# Mutating a minibinder against a DUF2249 domain-containing protein

A phenylalanine on a helix of the target, a DUF2249 domain-containing protein, marks the binding site. An arginine sits beside it, and a stretch rich in alanine follows. The binder is a helical miniprotein of 90 residues. Every structure and binding outcome described here is computed, not measured.

Target sequence: MSHNCSHPVISEGVYPFDARGVAKRFRHAAIFGALDALHPGETMRFCNDHDPLPLLSQINGHFGASVRIEYVQRNPGEIVIDFKVLT

Starting binder: GEEDDDDDDDDEEIERLAMELMRLAKEYKESGSEEAAEEARSVMREIVDRLKARDDGDDGESVREFYTFLESVAQVSPEFAPIFAEFLSS

Predicted complex (target, then binder):
């Protein structure tokens, strides 16, 4: 069996982005630049160690309806959020 | 304000340059503009220069953080890798 249904990244154009390894001064550019470069239907799977409420507000304000935000995991210290590009 | 921290001003400029880098990289990805690619490389060099000047050019940590940023972006959009190649291969 070449694929496993527990591996959603392969089948959905889901691209991981680990904010924990990106310095704060570069995060805005990385996240917004990468989201702006993704095609409709593609997803950035954002991983962070903190709930990034200010970032989510900025993304919603900038992209609005063109990007859908959905928590995949919201455990203390392990936050995973999908930013799906819709348009 | 009464804040006179020059380092904070330089961080804002680095953030601005990083956003400009991403704009130029997208332009290259969409149009193949070699002018955009050259400008992006110039922006990347300016970022590195500013990071080195912050610590008298001896702090590899700041420059490594920039390289990590480039790597993270290239994982999401591999078409950016050619613009970043000079820095990713060093």
């Amino acid at each position: 069996m070449s694929h496993n249904c527990s591996h959603p990244v392969i089948s959905e154009g889901v691209y991981p982005f680990d904010a924990r390894g990106v310095a704060k001064r570069f995060r805005h550019a990385a996240i917004f630049g990468a989201l702006d470069a993704l095609h409709p239907g593609e997803t950035m799977r954002f991983c962070n160690d903190h709930d990034p409420l200010p970032l989510l507000s900025q993304i919603n304000g900038h992209f609005g309806a063109s990007v859908r935000i959905e928590y995949v995991q919201r455990n203390p210290g392990e936050i995973v959020i999908d930013f799906k590009v819709l348009t | 304000g009464e804040e006179d921290d020059d380092d904070d001003d330089d961080d804002e400029e680095i953030e601005r340059l990083a956003m400009e880098l991403m704009r130029l990289a997208k332009e290259y990805k969409e149009s193949g503009s070699e002018e955009a690619a050259e400008e992006a490389r110039s922006v990347m060099r300016e970022i590195v220069d500013r990071l080195k000047a912050r610590d008298d050019g001896d702090d590899g940590e700041s420059v490594r953080e920039f390289y990590t940023f480039l790597e993270s972006v290239a994982q999401v959009s591999p078409e950016f890798a050619p613009i970043f190649a000079e820095f990713l291969s060093s």

Initially, binder Ile14, Ala18, Ile47, Phe66 and Phe69 surround target Phe26, while binder Asp11 and Glu65 form salt bridges with target Arg25. Each design is built on and compared with the reference, the best binder up to that point.

## 1. Ser77→Leu

With Ser77→Leu introduced, predicted affinity rises. The binder's loop serine only grazes target Ala37, whereas leucine rests against Ala34, Ala37 and Leu38. Covering this nonpolar patch probably explains the gain. This design becomes the reference.

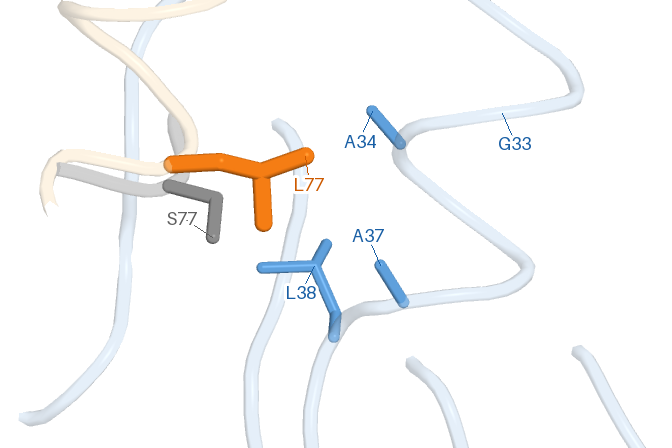
Ser77→Leu near target Gly33, Ala34, Ala37 and Leu38, with the old side chain gray, the new one orange and target residues blue. Only one of the repeated predictions is pictured each time, with dashes for its possible hydrogen bonds; the discussion ignores those that don't recur across predictions.

## 2. Arg54→Glu + Leu77→Val

The Arg54→Glu + Leu77→Val variant shows a predicted gain over the reference. In binder helix 2, Arg54 places a positive charge near target Arg25; glutamate replaces that likely repulsion with a salt bridge. Val77 keeps target Ala34 and Ala37 but loses Leu38. Charge reversal is the more plausible cause, though it is not isolated. Both mutations carry forward.

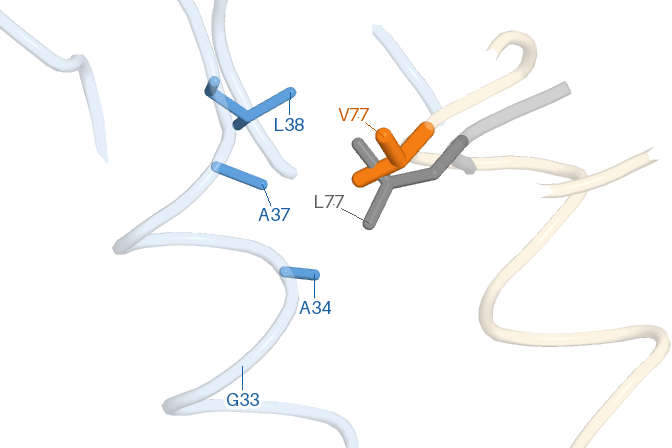
Leu77→Val near target Gly33, Ala34, Ala37 and Leu38.

## 3. Phe69→Ile + Val76→Ile

Once Phe69→Ile + Val76→Ile is in the sequence, expected affinity is far lower. In binder helix 3, Phe69 spans target Phe26, Ala29 and Ala30; isoleucine meets Val22 and Phe26 but misses the alanines. Ile76 loses target Met44. Either change may spoil the fit, and neither is kept.

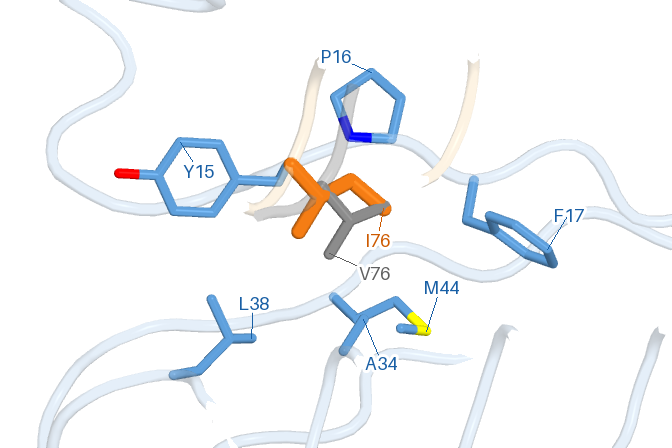
Val76→Ile near target Tyr15, Pro16, Phe17, Ala34, Leu38 and Met44.

## 4. Asp11→Asn + Ser72→Ala + Val77→Leu

With Asp11→Asn + Ser72→Ala + Val77→Leu in place, the binder is predicted to bind better. Asn11 in helix 1 trades a salt bridge to target Arg25 for a hydrogen bond. Ala72 retains the contact with target Phe17 using a less polar side chain, and Leu77 regains target Leu38. Binder Met22 also reaches target Ala34, and binder Lys29 rests against target Ala37 and His39. Better nonpolar coverage may underlie the shared gain. This design becomes the reference.

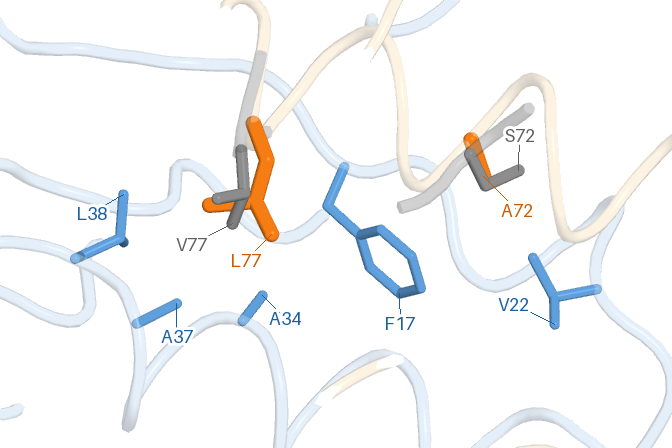
Val77→Leu and Ser72→Ala near target Phe17, Val22, Ala34, Ala37 and Leu38.

## 5. Tyr67→Leu

On introducing Tyr67→Leu, modelled affinity falls. Neither side chain at this helix 3 position touches the target consistently, so direct contacts do not explain the loss. Binder Met22 and Lys29 lose their recently gained contacts, perhaps through a shift within the binder. Tyr67 stays.

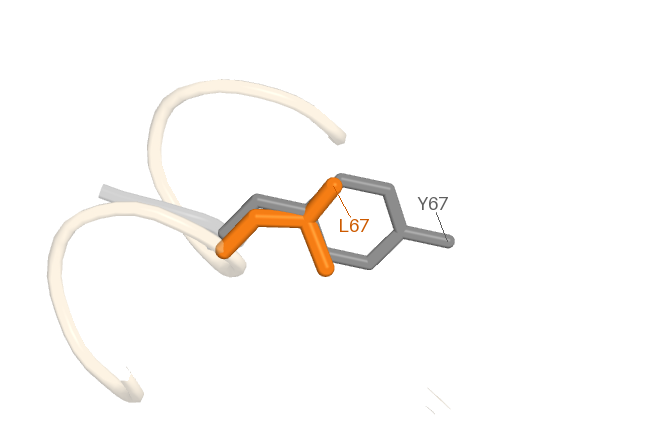
Tyr67→Leu, with no target residue close enough to draw.

## 6. Leu51→Gln + Phe69→Asp + Pro78→Leu

For Leu51→Gln + Phe69→Asp + Pro78→Leu, the prediction is a large loss. No reliable binding arrangement emerges, so new contacts cannot be assigned. In the reference, binder Leu51 brushes target Arg25 and Phe26, Phe69 covers Val22, Phe26 and Ala30, and Pro78 meets Tyr15. Burying a charge at position 69 would be costly, but all three mutations may contribute. The reference stands.

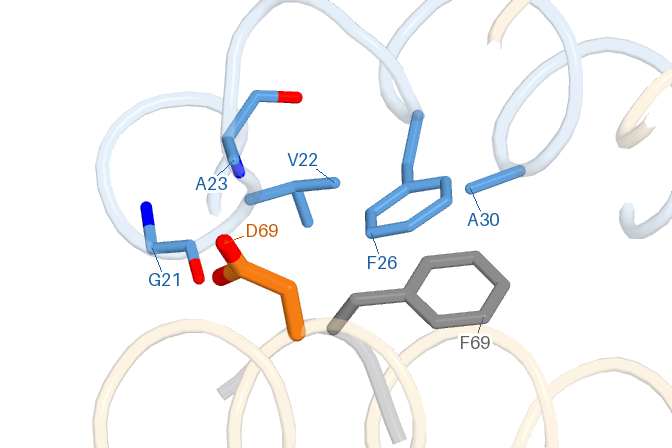
Phe69→Asp near target Gly21, Val22, Ala23, Phe26 and Ala30.

## 7. Ser62→His

Once Ser62→His is made, expected affinity is about unchanged. Both side chains only skim target Arg25 from binder helix 3, suggesting a peripheral position. The mutation is not kept.

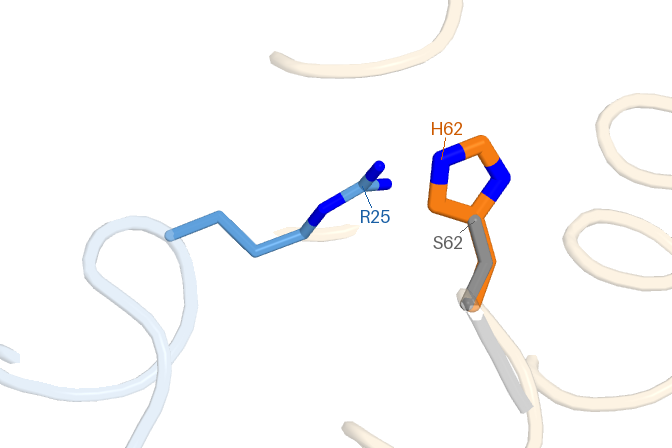
Ser62→His near target Arg25.

## 8. Lys26→Leu + Glu65→Asp

The binder carrying Lys26→Leu + Glu65→Asp is predicted to bind worse. Binder Lys26, in helix 1, forms a salt bridge with target Asp36; leucine cannot, and touches only Ala37. Asp65 preserves the contact with target Ala23. The missing charge pair is the likelier cause, and both mutations are dropped.

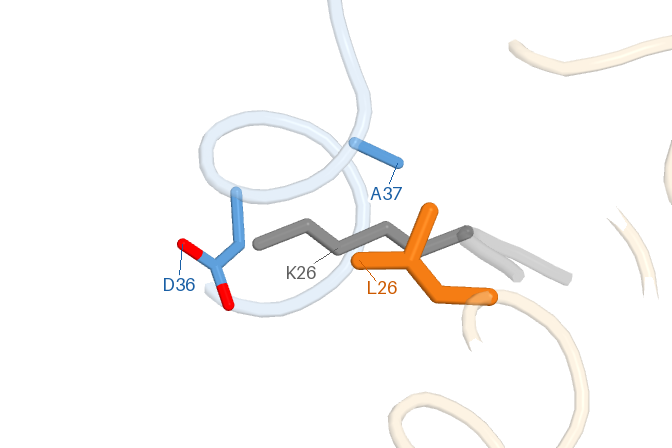
Lys26→Leu near target Asp36 and Ala37.

## 9. Leu77→Phe

With Leu77→Phe introduced, predicted affinity falls sharply. Phenylalanine retains target Ala37 but loses Ala34 and Leu38, and binder Met22 and Lys29 also lose contacts. The rigid ring seems too bulky for a patch that accommodates leucine. Leu77 stays.

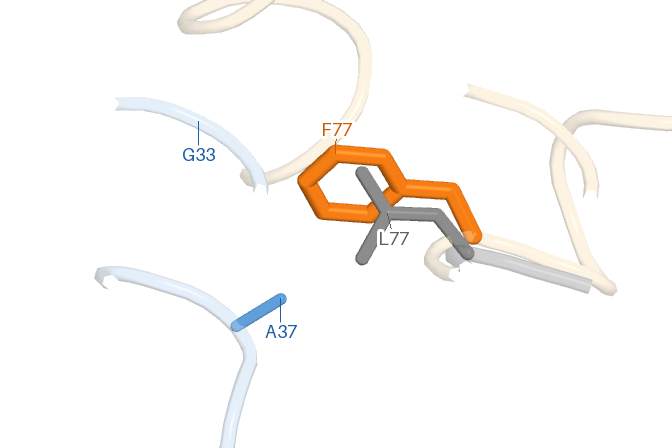
Leu77→Phe near target Gly33 and Ala37, with the old binder laid onto the new pose.

## 10. Met19→His + Ser62→His + Gln75→Ser

The Met19→His + Ser62→His + Gln75→Ser variant shows a predicted loss. His19 in helix 1 keeps methionine's contacts with target His28 and Ala29 and adds a hydrogen bond to His28. Ser75 gives up a faint contact with target Tyr15 and Pro16, and binder Lys29 loses its salt bridge to target Glu42. Ser62→His alone is neutral, so suspicion falls on the other two mutations. None is kept.

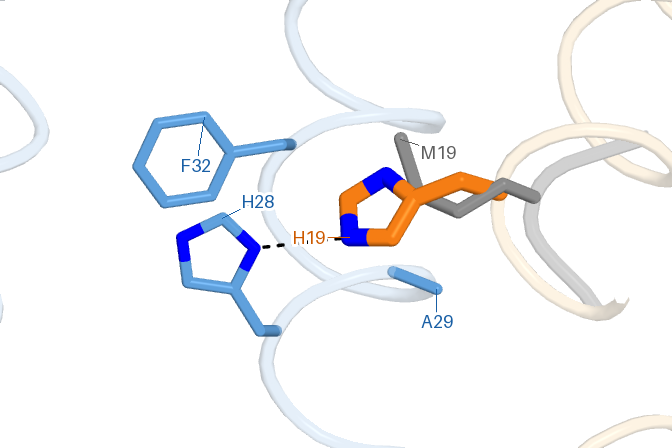
Met19→His near target His28, Ala29 and Phe32.

## 11. Glu15→Gln + Lys26→Glu + Lys29→Arg

Once Glu15→Gln + Lys26→Glu + Lys29→Arg is in the sequence, expected affinity is lower. Binder Glu26 cannot pair with target Asp36 and may repel it. Binder Arg29 hydrogen-bonds to the backbone of target Ala37 but loses lysine's His39 contact and Glu42 salt bridge. Binder Gln15 remains marginal. Lost charge pairing plausibly explains the result, and the reference stands.

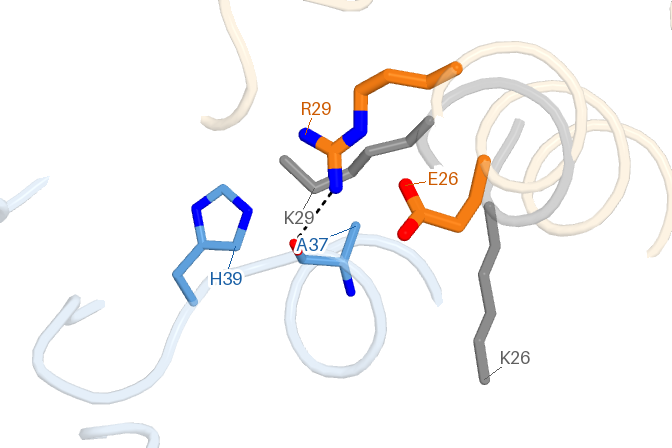
Lys29→Arg and Lys26→Glu near target Ala37 and His39, with the old binder laid onto the new pose.

## 12. Asn11→Tyr + Ala18→Ile + Leu77→Ile

With Asn11→Tyr + Ala18→Ile + Leu77→Ile in place, the binder is predicted to bind worse. Tyr11 lies against target Arg25 without asparagine's hydrogen bond, and Ile77 only brushes target Ala34 and Ala37. Ile18 adds target Ala29, but its helix 1 neighbors suffer: Ile14 loses target Phe26, and Met22 loses Ala29 and Ala34, possibly through crowding. All three mutations are dropped.

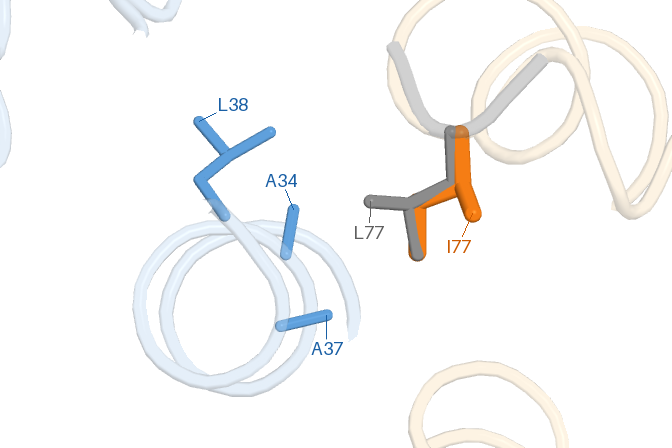
Leu77→Ile near target Ala34, Ala37 and Leu38.

## 13. Glu15→Tyr + Met19→Phe + Lys26→Gln

On introducing Glu15→Tyr + Met19→Phe + Lys26→Gln, modelled affinity falls. Binder Tyr15 settles against target Arg25 and His28, and Phe19 preserves methionine's contacts. Binder Gln26 exchanges the salt bridge with target Asp36 for a hydrogen bond to its backbone. The added aromatic surface apparently fails to compensate, and the reference stands.

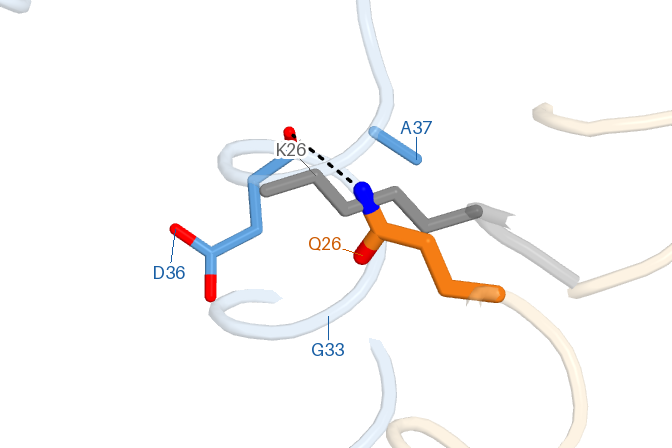
Lys26→Gln near target Gly33, Asp36 and Ala37.

## 14. Met22→Ile

For Met22→Ile, the prediction is a loss relative to the reference. The binder's methionine stretches across target Ala29, Gly33 and Ala34, whereas isoleucine reaches only Gly33. A long, flexible chain probably follows this shallow surface better than a shorter, branched one. Met22 stays.

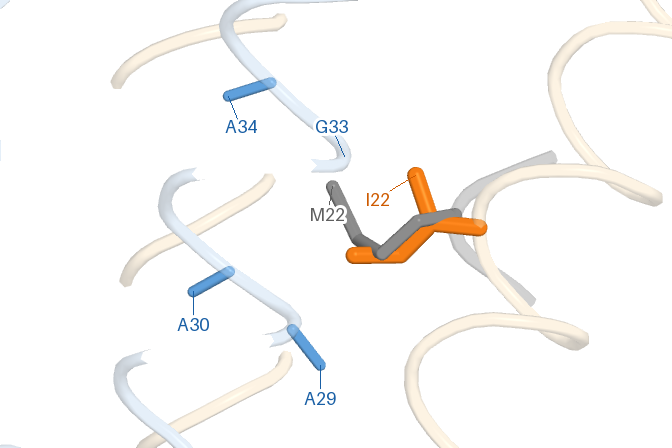
Met22→Ile near target Ala29, Ala30, Gly33 and Ala34.

## 15. Glu15→Leu + Ala18→Phe + Thr68→Val

Once Glu15→Leu + Ala18→Phe + Thr68→Val is made, expected affinity is far lower. Binder Leu15 remains marginal, and Val68 adds target Val22 to threonine's Gly21 contact. Phe18 reaches target Phe26 and Ala29, while binder Ile14 loses the former and binder Met22 the latter. This echoes design 12 and suggests that bulk at position 18 displaces its neighbors. No mutation is kept.

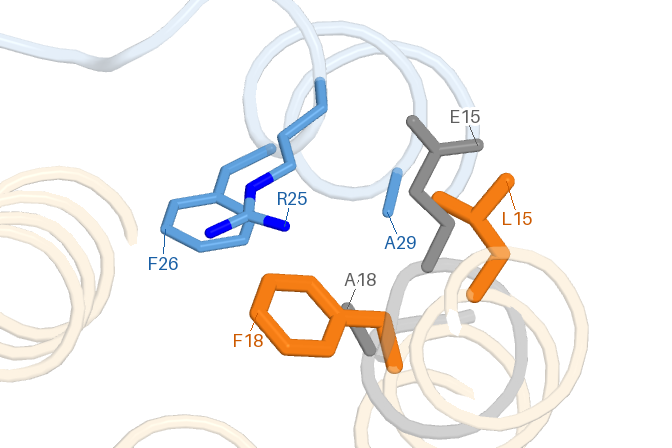
Ala18→Phe and Glu15→Leu near target Arg25, Phe26 and Ala29.

## 16. Ile14→Val + Glu65→Pro + Phe69→Leu

The binder carrying Ile14→Val + Glu65→Pro + Phe69→Leu is predicted to bind much worse. Val14 keeps target Phe26 and adds Arg25, but Leu69 loses target Val22 and Pro65 only grazes target Ala23 and Phe26. Proline may distort helix 3, and leucine offers less surface than the ring. The effects cannot be separated, and the reference stands.

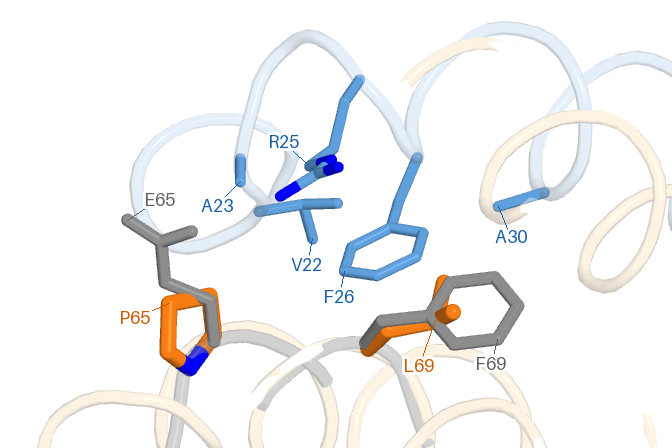
Phe69→Leu and Glu65→Pro near target Val22, Ala23, Arg25, Phe26 and Ala30.

## 17. Met22→Phe + Phe69→Val

With Met22→Phe + Phe69→Val introduced, predicted affinity drops steeply. Binder Phe22 meets target Ala29 and Ala30 but leaves Gly33 and Ala34, while Val69 loses Ala30. Binder Lys29 also loses target His39 and Glu42. Moving the ring between these positions apparently fails to restore the fit, and both mutations are dropped.

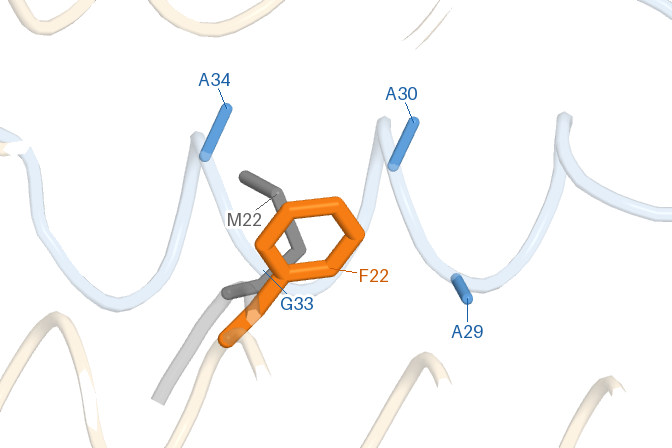
Met22→Phe near target Ala29, Ala30, Gly33 and Ala34.

## The best design and what the target favors

Design 4 is the best overall, with a confidently modelled interface and predicted binding far better than the start. It carries Asp11→Asn + Arg54→Glu + Ser72→Ala + Ser77→Leu.

Final binder: GEEDDDDDDDNEEIERLAMELMRLAKEYKESGSEEAAEEARSVMREIVDRLKAEDDGDDGESVREFYTFLEAVAQVLPEFAPIFAEFLSS

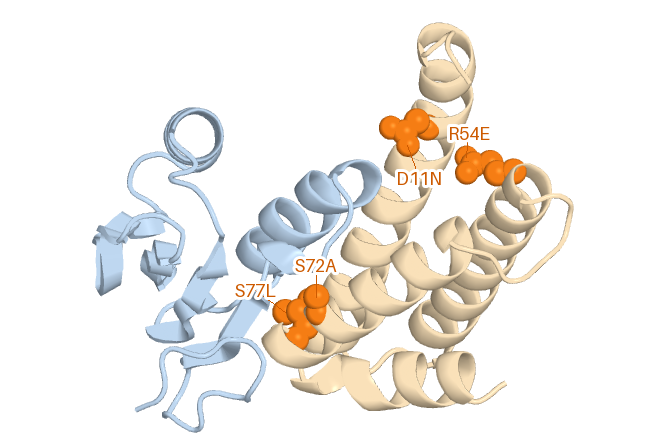
The final complex, with the target pale blue, the binder pale orange and side chains that differ from the start as orange spheres.

The predictions favor a closely fitted nonpolar center. Binder Ile14, a small Ala18, Phe66 and an aromatic Phe69 enclose target Phe26. Flexible binder Met22 covers target Ala29, Gly33 and Ala34, binder Ala72 and Val76 meet target Phe17, and binder Leu77 fits target Ala34, Ala37 and Leu38.

At the edges, they favor complementary polar groups: binder Glu54 and Asn11 at target Arg25, and binder lysines 26 and 29 at target Asp36 and Glu42, respectively.

Single mutations argue against phenylalanine at binder position 77, isoleucine at 22 and leucine at 67. Combined mutations, less decisively, argue against replacing Phe69, enlarging Ala18, removing the positive charge at 26 or placing a positive charge near target Arg25.